Student: The target is a bacterial nucleoside 2-deoxyribosyltransferase: MQLYLAARYSRRLELCKYRDELRAMGHVVQATWLDGQHQVSDTGAPLGNEGESLVEDDSSGDKAARLREKFALDDFDEVFDCDMLIAFTEPPRSAPNRGGRHVEMGIALGRGIPVVIVGSRENIFCWLPQVRYFYDWRDVKGWLERIAEDRRVPT

The starting design is a 68-residue minibinder: MSERQKATLRSLKTREERRAYLREVGSQPEFTLMDLIDFRRILREQGALDPSMFRVRNRFARRLARQQ

Modelled complex:
């Protein structure tokens, strides 16, 4: 199954571990924001794990604008093409955020792509009947194994 | 989806036929989330994917999303 992972940028390294676990299970994980280059300064330099707290400004530099456009297109296409989106949410109102993960979840919902949330129901759309909720990442992995096993038995 | 079901889906020519087939197979208790993913993949390959077929208002979508 081809998966997209959405989370706040500060959790990138944690999500890299989850990506590696999913790949070991035989899934394709296509979420290139995990490579650490999608959050850039006004000059186009990668912002690392602090990026979510540092990037609120509109960039005026040509290089940064081109990189942001490229990464936005990449993120959009990766969400658009996935079989399932897994969103790692935060408690409601727990921190300022740019909202990128909410937009990604909205693209998936509008496309009828299955959406799973892990953590909290961070906004009202997390309450939609078609959204599957898990508190714990371990439960998501167990669930993914079960639905893959159902596929192996022809009827 | 079974190979027979996939072949049936690929043979459909109109939006109405595809919508009716999703309603038919999606109403079956055996229809799983993996089947929905397969259905979406086949329609995408054919350039026939209509997101409105998979809106939350569809009864099968609610059933597939239910917690254990």
């Amino acid at each position: 199954m081809q998966l997209y992972l959405a989370a706040r940028y500060s959790r990138r390294l944690e999500l890299c571990k989850y990506r590696d676990e999913l790949r070991a299970m035989g899934h394709v994980v296509q979420a290139t924001w995990l490579d650490g280059q999608h959050q850039v300064s006004d000059t186009g330099a990668p912002l690392g794990n602090e990026g979510e707290s540092l990037v609120e400004d509109d960039s005026s530099g040509d290089k940064a604008a081109r990189l942001r456009e490229k990464f936005a297109l990449d993120d959009f296409d990766e969400v658009f093409d996935c079989d399932m989106l897994i969103a790692f949410t935060e408690p409601p109102r727990s921190a300022p955020n740019r909202g990128g993960r909410h937009v990604e979840m909205g693209i998936a919902l509008g496309r009828g792509i299955p959406v799973v949330i892990v953590g909290s129901r961070e906004n009202i759309f997390c309450w939609l009947p078609q959204v599957r909720y898990f508190y714990d990442w371990r439960d998501v992995k167990g669930w993914l194994e079960r639905i893959a096993e159902d596929r192996r038995v022809p009827t | 989806m079974s190979e027979r079901q996939k072949a049936t889906l690929r043979s459909l020519k109109t939006r109405e036929e595809r919508r009716a087939y999703l309603r038919e197979v999606g109403s079956q208790p055996e229809f799983t989330l993996m089947d929905l993913i397969d259905f979406r993949r086949i329609l995408r390959e054919q350039g026939a994917l209509d997101p409105s077929m998979f809106r939350v208002r569809n009864r099968f979508a609610r059933r597939l999303a239910r917690q254990q």

How does it sit on the target?

Tutor: It has no reliable placement. Everything said here about binding, structures and outcomes alike, is computed rather than measured. Each round changes the binder and is compared with the incumbent, the best design so far.

Student: What does changing Ile37 to Glu, in helix 3, do?

Tutor: It ranks lower. A hydrophobic side chain becomes an acid, but neither version docks convincingly, so no contact explains the drop.

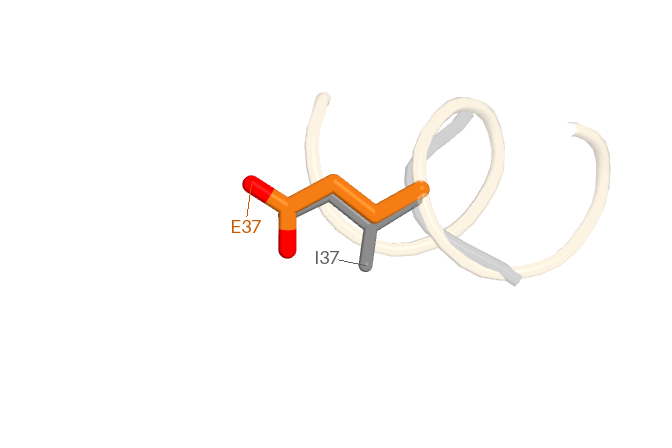
Ile37 to Glu, with the old binder overlaid on the new pose; old side chains are gray, new ones orange and target residues, when near enough to appear, blue. In every panel, a dashed line is a polar contact in that particular model; the description keeps to bonds found in a majority of the models.

Student: And Val56 to His, in helix 4?

Tutor: The ranking is about level. With either the small branched side chain or the polar ring, the placement is uncertain.

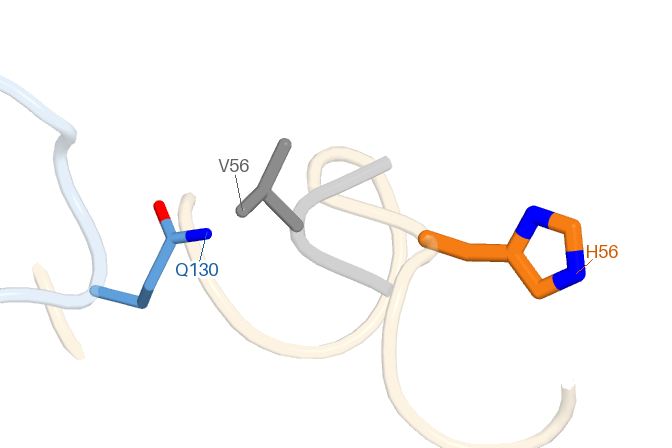
Val56 to His, with the target's Gln130.

Student: What about Leu64 to Ile, in the same helix?

Tutor: The predicted effect is neutral. Ile64 makes a backbone hydrogen bond to the target's Arg132, where no contact could be assigned before, but the change is not kept.

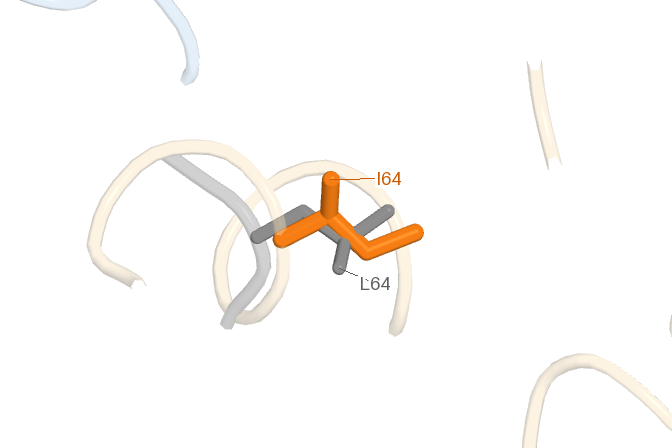
Leu64 to Ile, with no target residue near enough to draw.

Student: Suppose we change Asp38 to Asn, in helix 3.

Tutor: It ranks about the same. Removing the charge while keeping the shape leaves the pose unresolved.

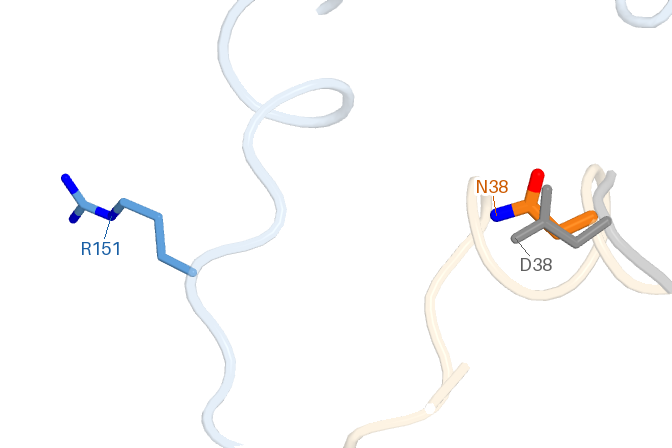
Asp38 to Asn, with the target's Arg151.

Student: How does Leu64 to Thr fare?

Tutor: The predicted effect is negative. Since isoleucine is tolerated, this position may prefer a larger hydrophobic residue, though there is no dependable pose to support that.

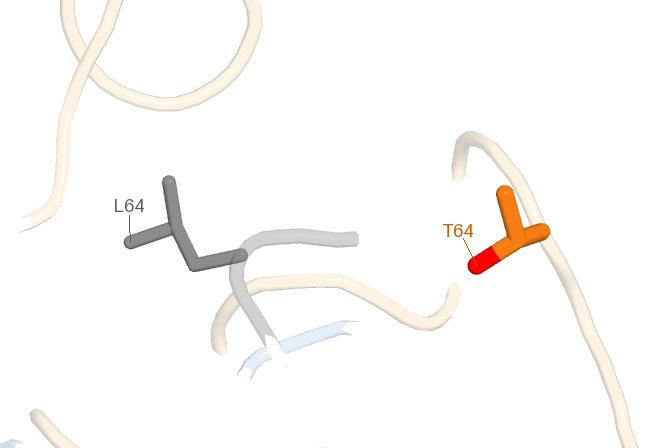
Leu64 to Thr, with the old binder overlaid on the new pose.

Student: Take Leu33 to His, Arg40 to His and Arg44 to Lys in helix 3, with Phe54 to Trp in helix 4.

Tutor: Together they rank lower. The binder still lacks a clear placement, and no single change can be blamed.

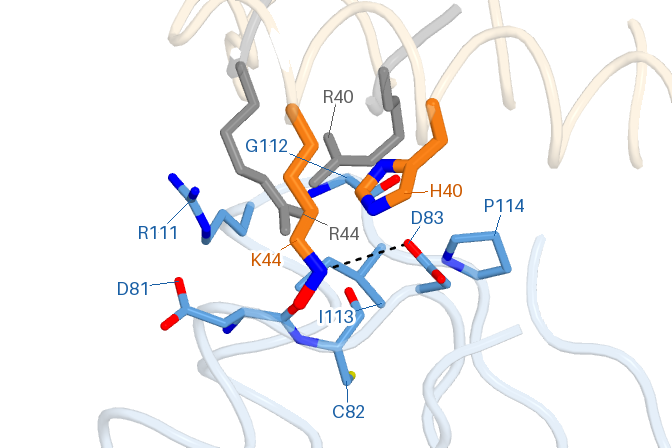
Arg40 to His and Arg44 to Lys, with target residues including Asp81, Asp83 and Arg111.

Student: What of Leu33 to Ala and Met34 to Leu in helix 3, with Leu49 to Phe and Arg66 to Tyr in loops?

Tutor: This set also ranks lower, with no trustworthy contacts to say why.

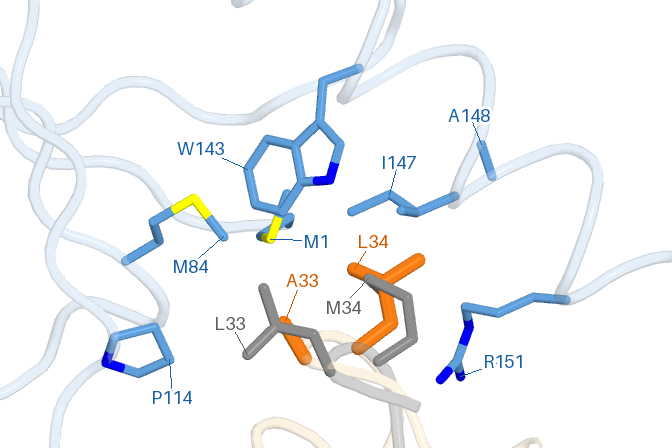
Met34 to Leu and Leu33 to Ala, with target residues including Trp143 and Ile147.

Student: And Leu33 to Trp alone?

Tutor: Its predicted effect is negative. The bulky ring does not settle the pose, and the starting design remains the incumbent.

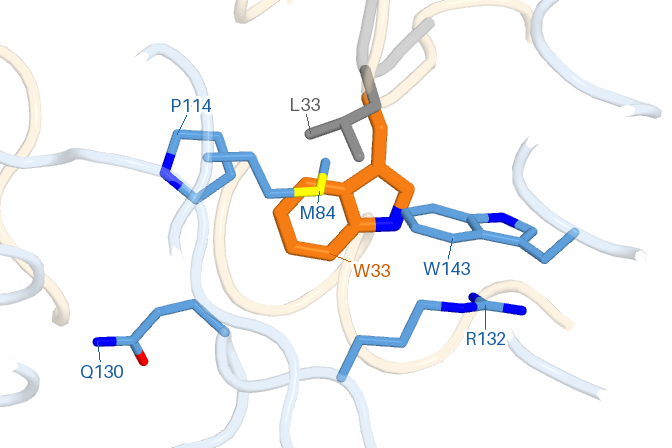
Leu33 to Trp, with target residues including Pro114 and Trp143.

Student: What does Arg57 to Phe, in helix 4, do?

Tutor: It ranks far higher and becomes the incumbent. The binder now has a defined pose, with Phe57 lying against Gly112 in a target loop. Glycine has no side chain, so its exposed backbone plausibly suits a flat ring better than a flexible, charged arginine.

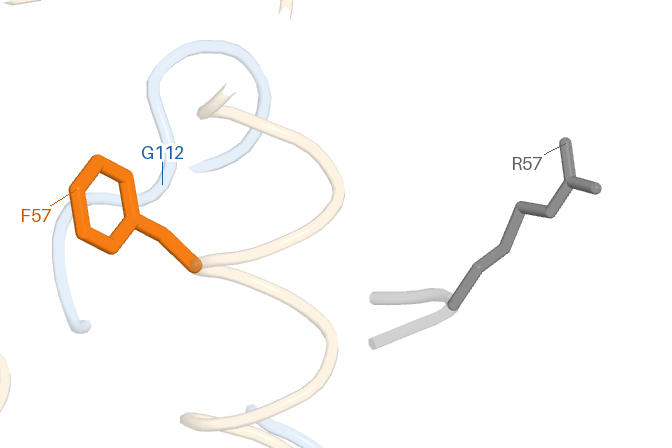
Arg57 to Phe beside the target's Gly112, with the old binder overlaid on the new pose.

Student: Consider Arg15 to Pro in helix 2, Ala65 to Ile in helix 4, and Arg66 to Glu and Gln68 to Asp in the tail.

Tutor: The predicted effect is positive, and all four carry forward. Ile65 keeps alanine's packing against the target's Gln130 and Arg132, reaches its Trp143, and adds a backbone hydrogen bond to Arg132. Arg66 only grazes the target's Pro129, whereas Glu66 forms a salt bridge with Arg132. Asp68 replaces a hydrogen bond to Arg132 with salt bridges to it and the target's Arg146. Position 15 makes no lasting contact either way. Fuller packing and matched charges probably help, but the credit cannot be divided.

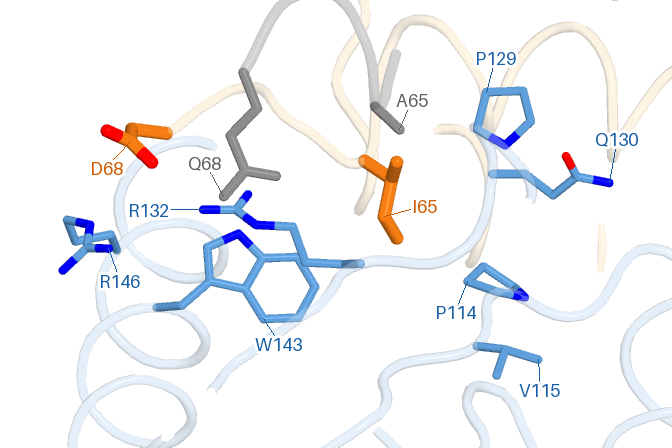
Ala65 to Ile and Gln68 to Asp, with target residues including Arg132, Trp143 and Arg146.

Student: How about Ala61 to Val, in helix 4?

Tutor: That ranks higher and is kept. Alanine hardly reaches the target's Gln130, while valine rests against both it and Pro114, although the binder's Leu33 loses its Pro114 contact. The two extra methyl groups seem to fill a gap.

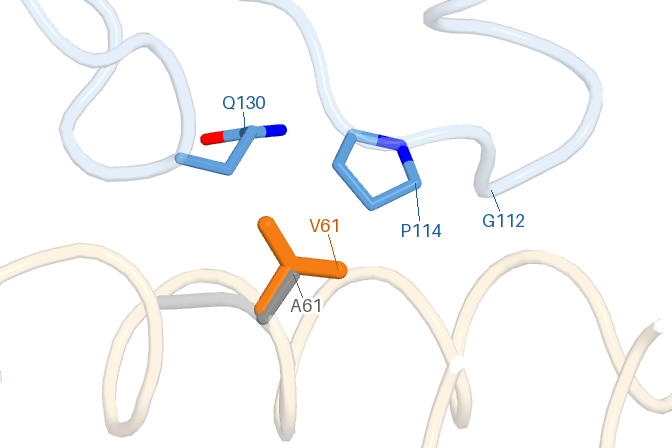
Ala61 to Val, with the target's Gly112, Pro114 and Gln130.

Student: And Gln67 to Glu, in the tail?

Tutor: The ranking is essentially unchanged, so the incumbent stays. Both residues merely brush the target's Arg132 and Trp143, and the new acid forms no salt bridge.

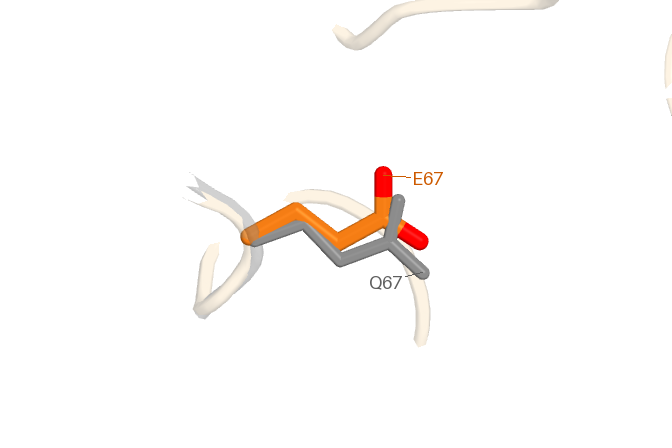
Gln67 to Glu, with no target residue near enough to draw.

Student: What happens with Phe54 to Tyr?

Tutor: The predicted effect is neutral, and Phe54 stays. Either ring lies against the target's Gly110 and Arg111. Tyrosine adds a hydrogen bond to Arg111, but the binder's Arg41 comes near the target's Arg151, a repulsion that may offset it.

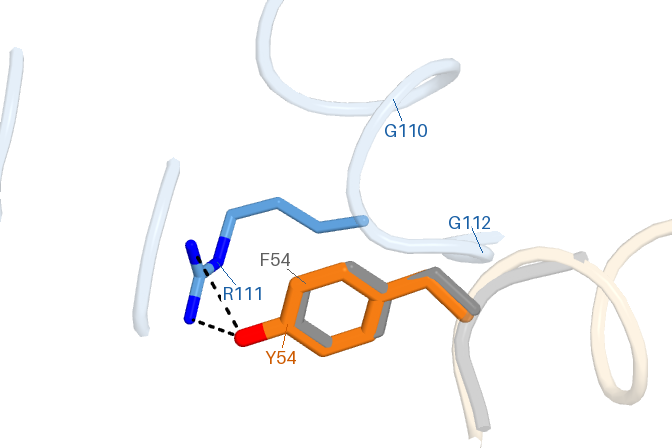
Phe54 to Tyr, with the target's Gly110, Arg111 and Gly112.

Student: Take Arg41 to Tyr in helix 3, Leu49 to Ile, and Arg62 to Leu and Ile65 to Tyr in helix 4.

Tutor: The combination ranks lower. Position 41 loses its salt bridge to the target's Asp83, and position 62 its hydrogen bond to Gln130, while position 49 stays marginal. Tyr65 gains a hydrogen bond to the target's Val115 backbone, but the binder's Glu66 loses its bridge. The lost polar pairings may outweigh the gains.

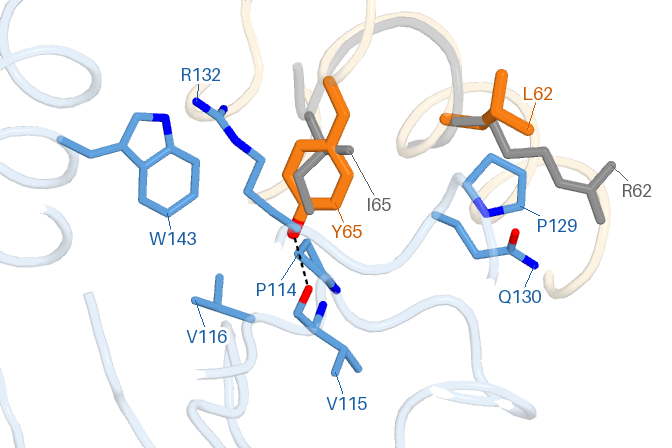
Ile65 to Tyr and Arg62 to Leu, with target residues including Val115, Gln130 and Arg132.

Student: What about Met1 to Leu at the binder's N-terminus, with Arg44 to Trp, Phe54 to Tyr and Glu66 to Lys?

Tutor: Their predicted effect is negative. Trp44 meets the target's Phe80 and hydrogen-bonds to Asp81, but gives up arginine's salt bridge to Asp83. Lys66 forfeits the bridge to the target's Arg132. Position 1 has no stable contact and Tyr54 alone is neutral, so the lost bridges are the likelier cause.

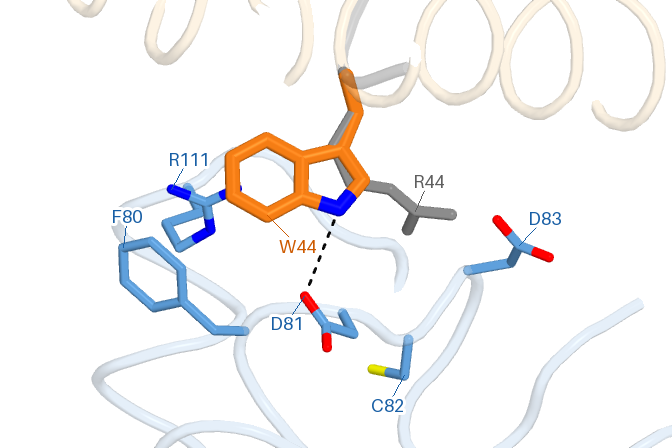
Arg44 to Trp, with target residues including Phe80, Asp81 and Asp83.

Student: How does Leu33 to Gln do?

Tutor: It ranks lower. Glutamine still contacts the target's Trp143 and adds Ile147, but the binder's Ile37 leaves the target's Pro114, and Ile65 loses its Trp143 packing and backbone hydrogen bond. A polar amide may suit this hydrophobic patch poorly and unsettle other contacts.

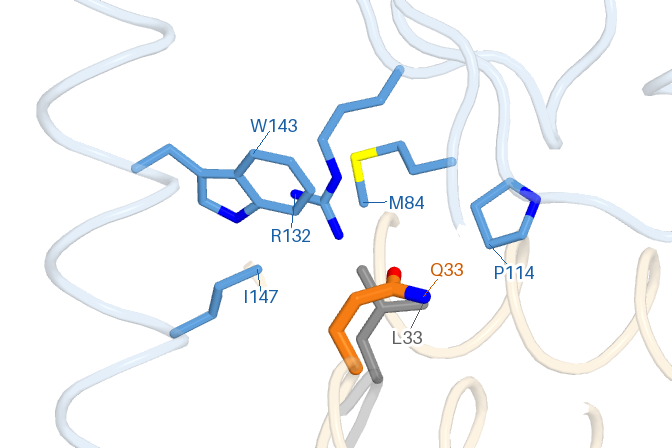
Leu33 to Gln, with target residues including Trp143 and Ile147.

Student: Suppose we change Lys6 to Arg in helix 1, with Asn58 to His, Arg62 to His and Ile65 to Lys in helix 4.

Tutor: The predicted effect is negative. Arg6 brings positive charge near the target's Arg151. His58 keeps asparagine's hydrogen bond to the target's Leu109 backbone, but His62 drops the one to Gln130. Lys65 leaves the target's Trp143, and the binder's Glu66 loses its bridge. Any of these losses, or the repulsion, could contribute.

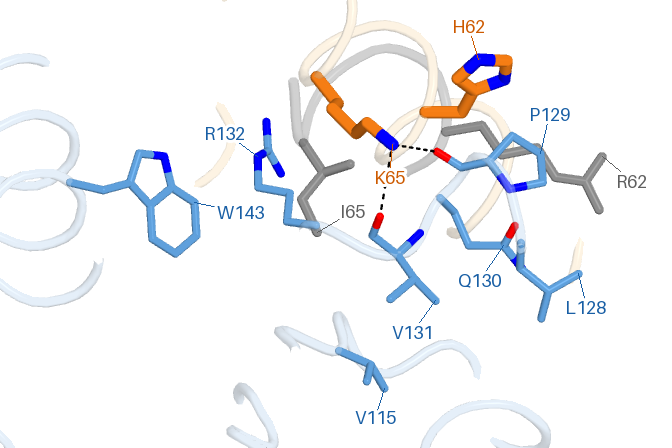
Ile65 to Lys and Arg62 to His, with target residues including Gln130, Arg132 and Trp143.

Student: And Asn58 to Leu by itself?

Tutor: That ranks lower. Leucine rests against the target's Gln130, but its side chain cannot hydrogen-bond to the Leu109 backbone, and the binder's Phe54 slips off the target's Gly110. Asparagine's bond may hold helix 4 in register.

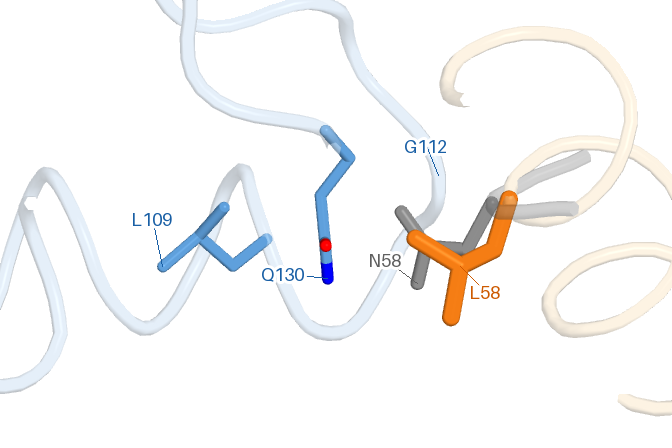
Asn58 to Leu, with the target's Leu109, Gly112 and Gln130.

Student: What of Lys6 to Leu, Asn58 to Arg, Ile65 to Arg and Asp68 to Gln?

Tutor: This round ranks far lower. Leu6 makes no lasting contact, and Arg58 loses the bond to the target's Leu109. Arg65 hydrogen-bonds to the target's backbone, but leaves its Trp143 and approaches its like-charged Arg121. The salt bridges from binder positions 66 and 68 all vanish. Added positive charge probably suits this arginine-rich surface badly, though no change is isolated.

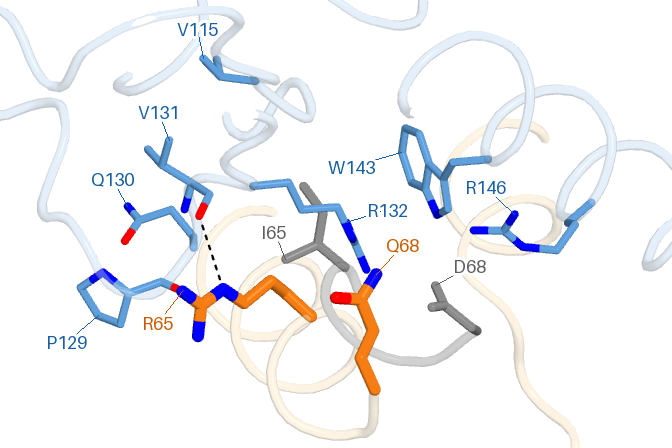
Ile65 to Arg and Asp68 to Gln, with target residues including Arg132, Trp143 and Arg146.

Student: Which design is best overall?

Tutor: The one carrying Pro15, Phe57, Val61, Ile65, Glu66 and Asp68. It ranks far higher than the start and has a confidently predicted interface: MSERQKATLRSLKTPEERRAYLREVGSQPEFTLMDLIDFRRILREQGALDPSMFRVFNRFVRRLIEQD

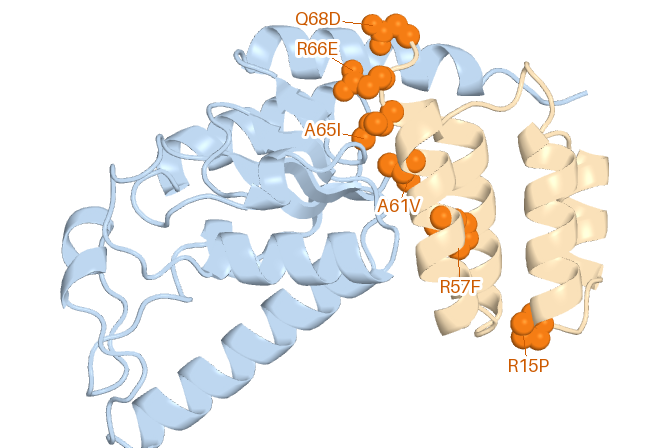
The final complex, with the target pale blue, the binder pale orange and side chains that differ from the start as orange spheres.

Student: So what does this target want from a binder?

Tutor: The predictions favor close nonpolar packing from helix 4 onto the target's loops. Phe57 over Gly112 and Val61 against Pro114 and Gln130 have the clearest support, since each helps alone. Beside them, they favor Asn58's hydrogen bond to the target's backbone and accept either Phe or Tyr at 54. On helix 3, Leu33, Met34 and Ile37 supply further hydrophobic contact.

Grouped changes give less certain support to Arg62 bonding with the target's Gln130, Ile65 reaching its Trp143, and matched charges: Arg41 and Arg44 facing the target's Asp83, and acids at 66 and 68 facing its Arg132, with 68 also reaching Arg146. The predictions disfavor a polar amide at 33, a side chain unable to hydrogen-bond at 58 and, more tentatively, positive charge at 65 or 66 and changes that break those salt bridges.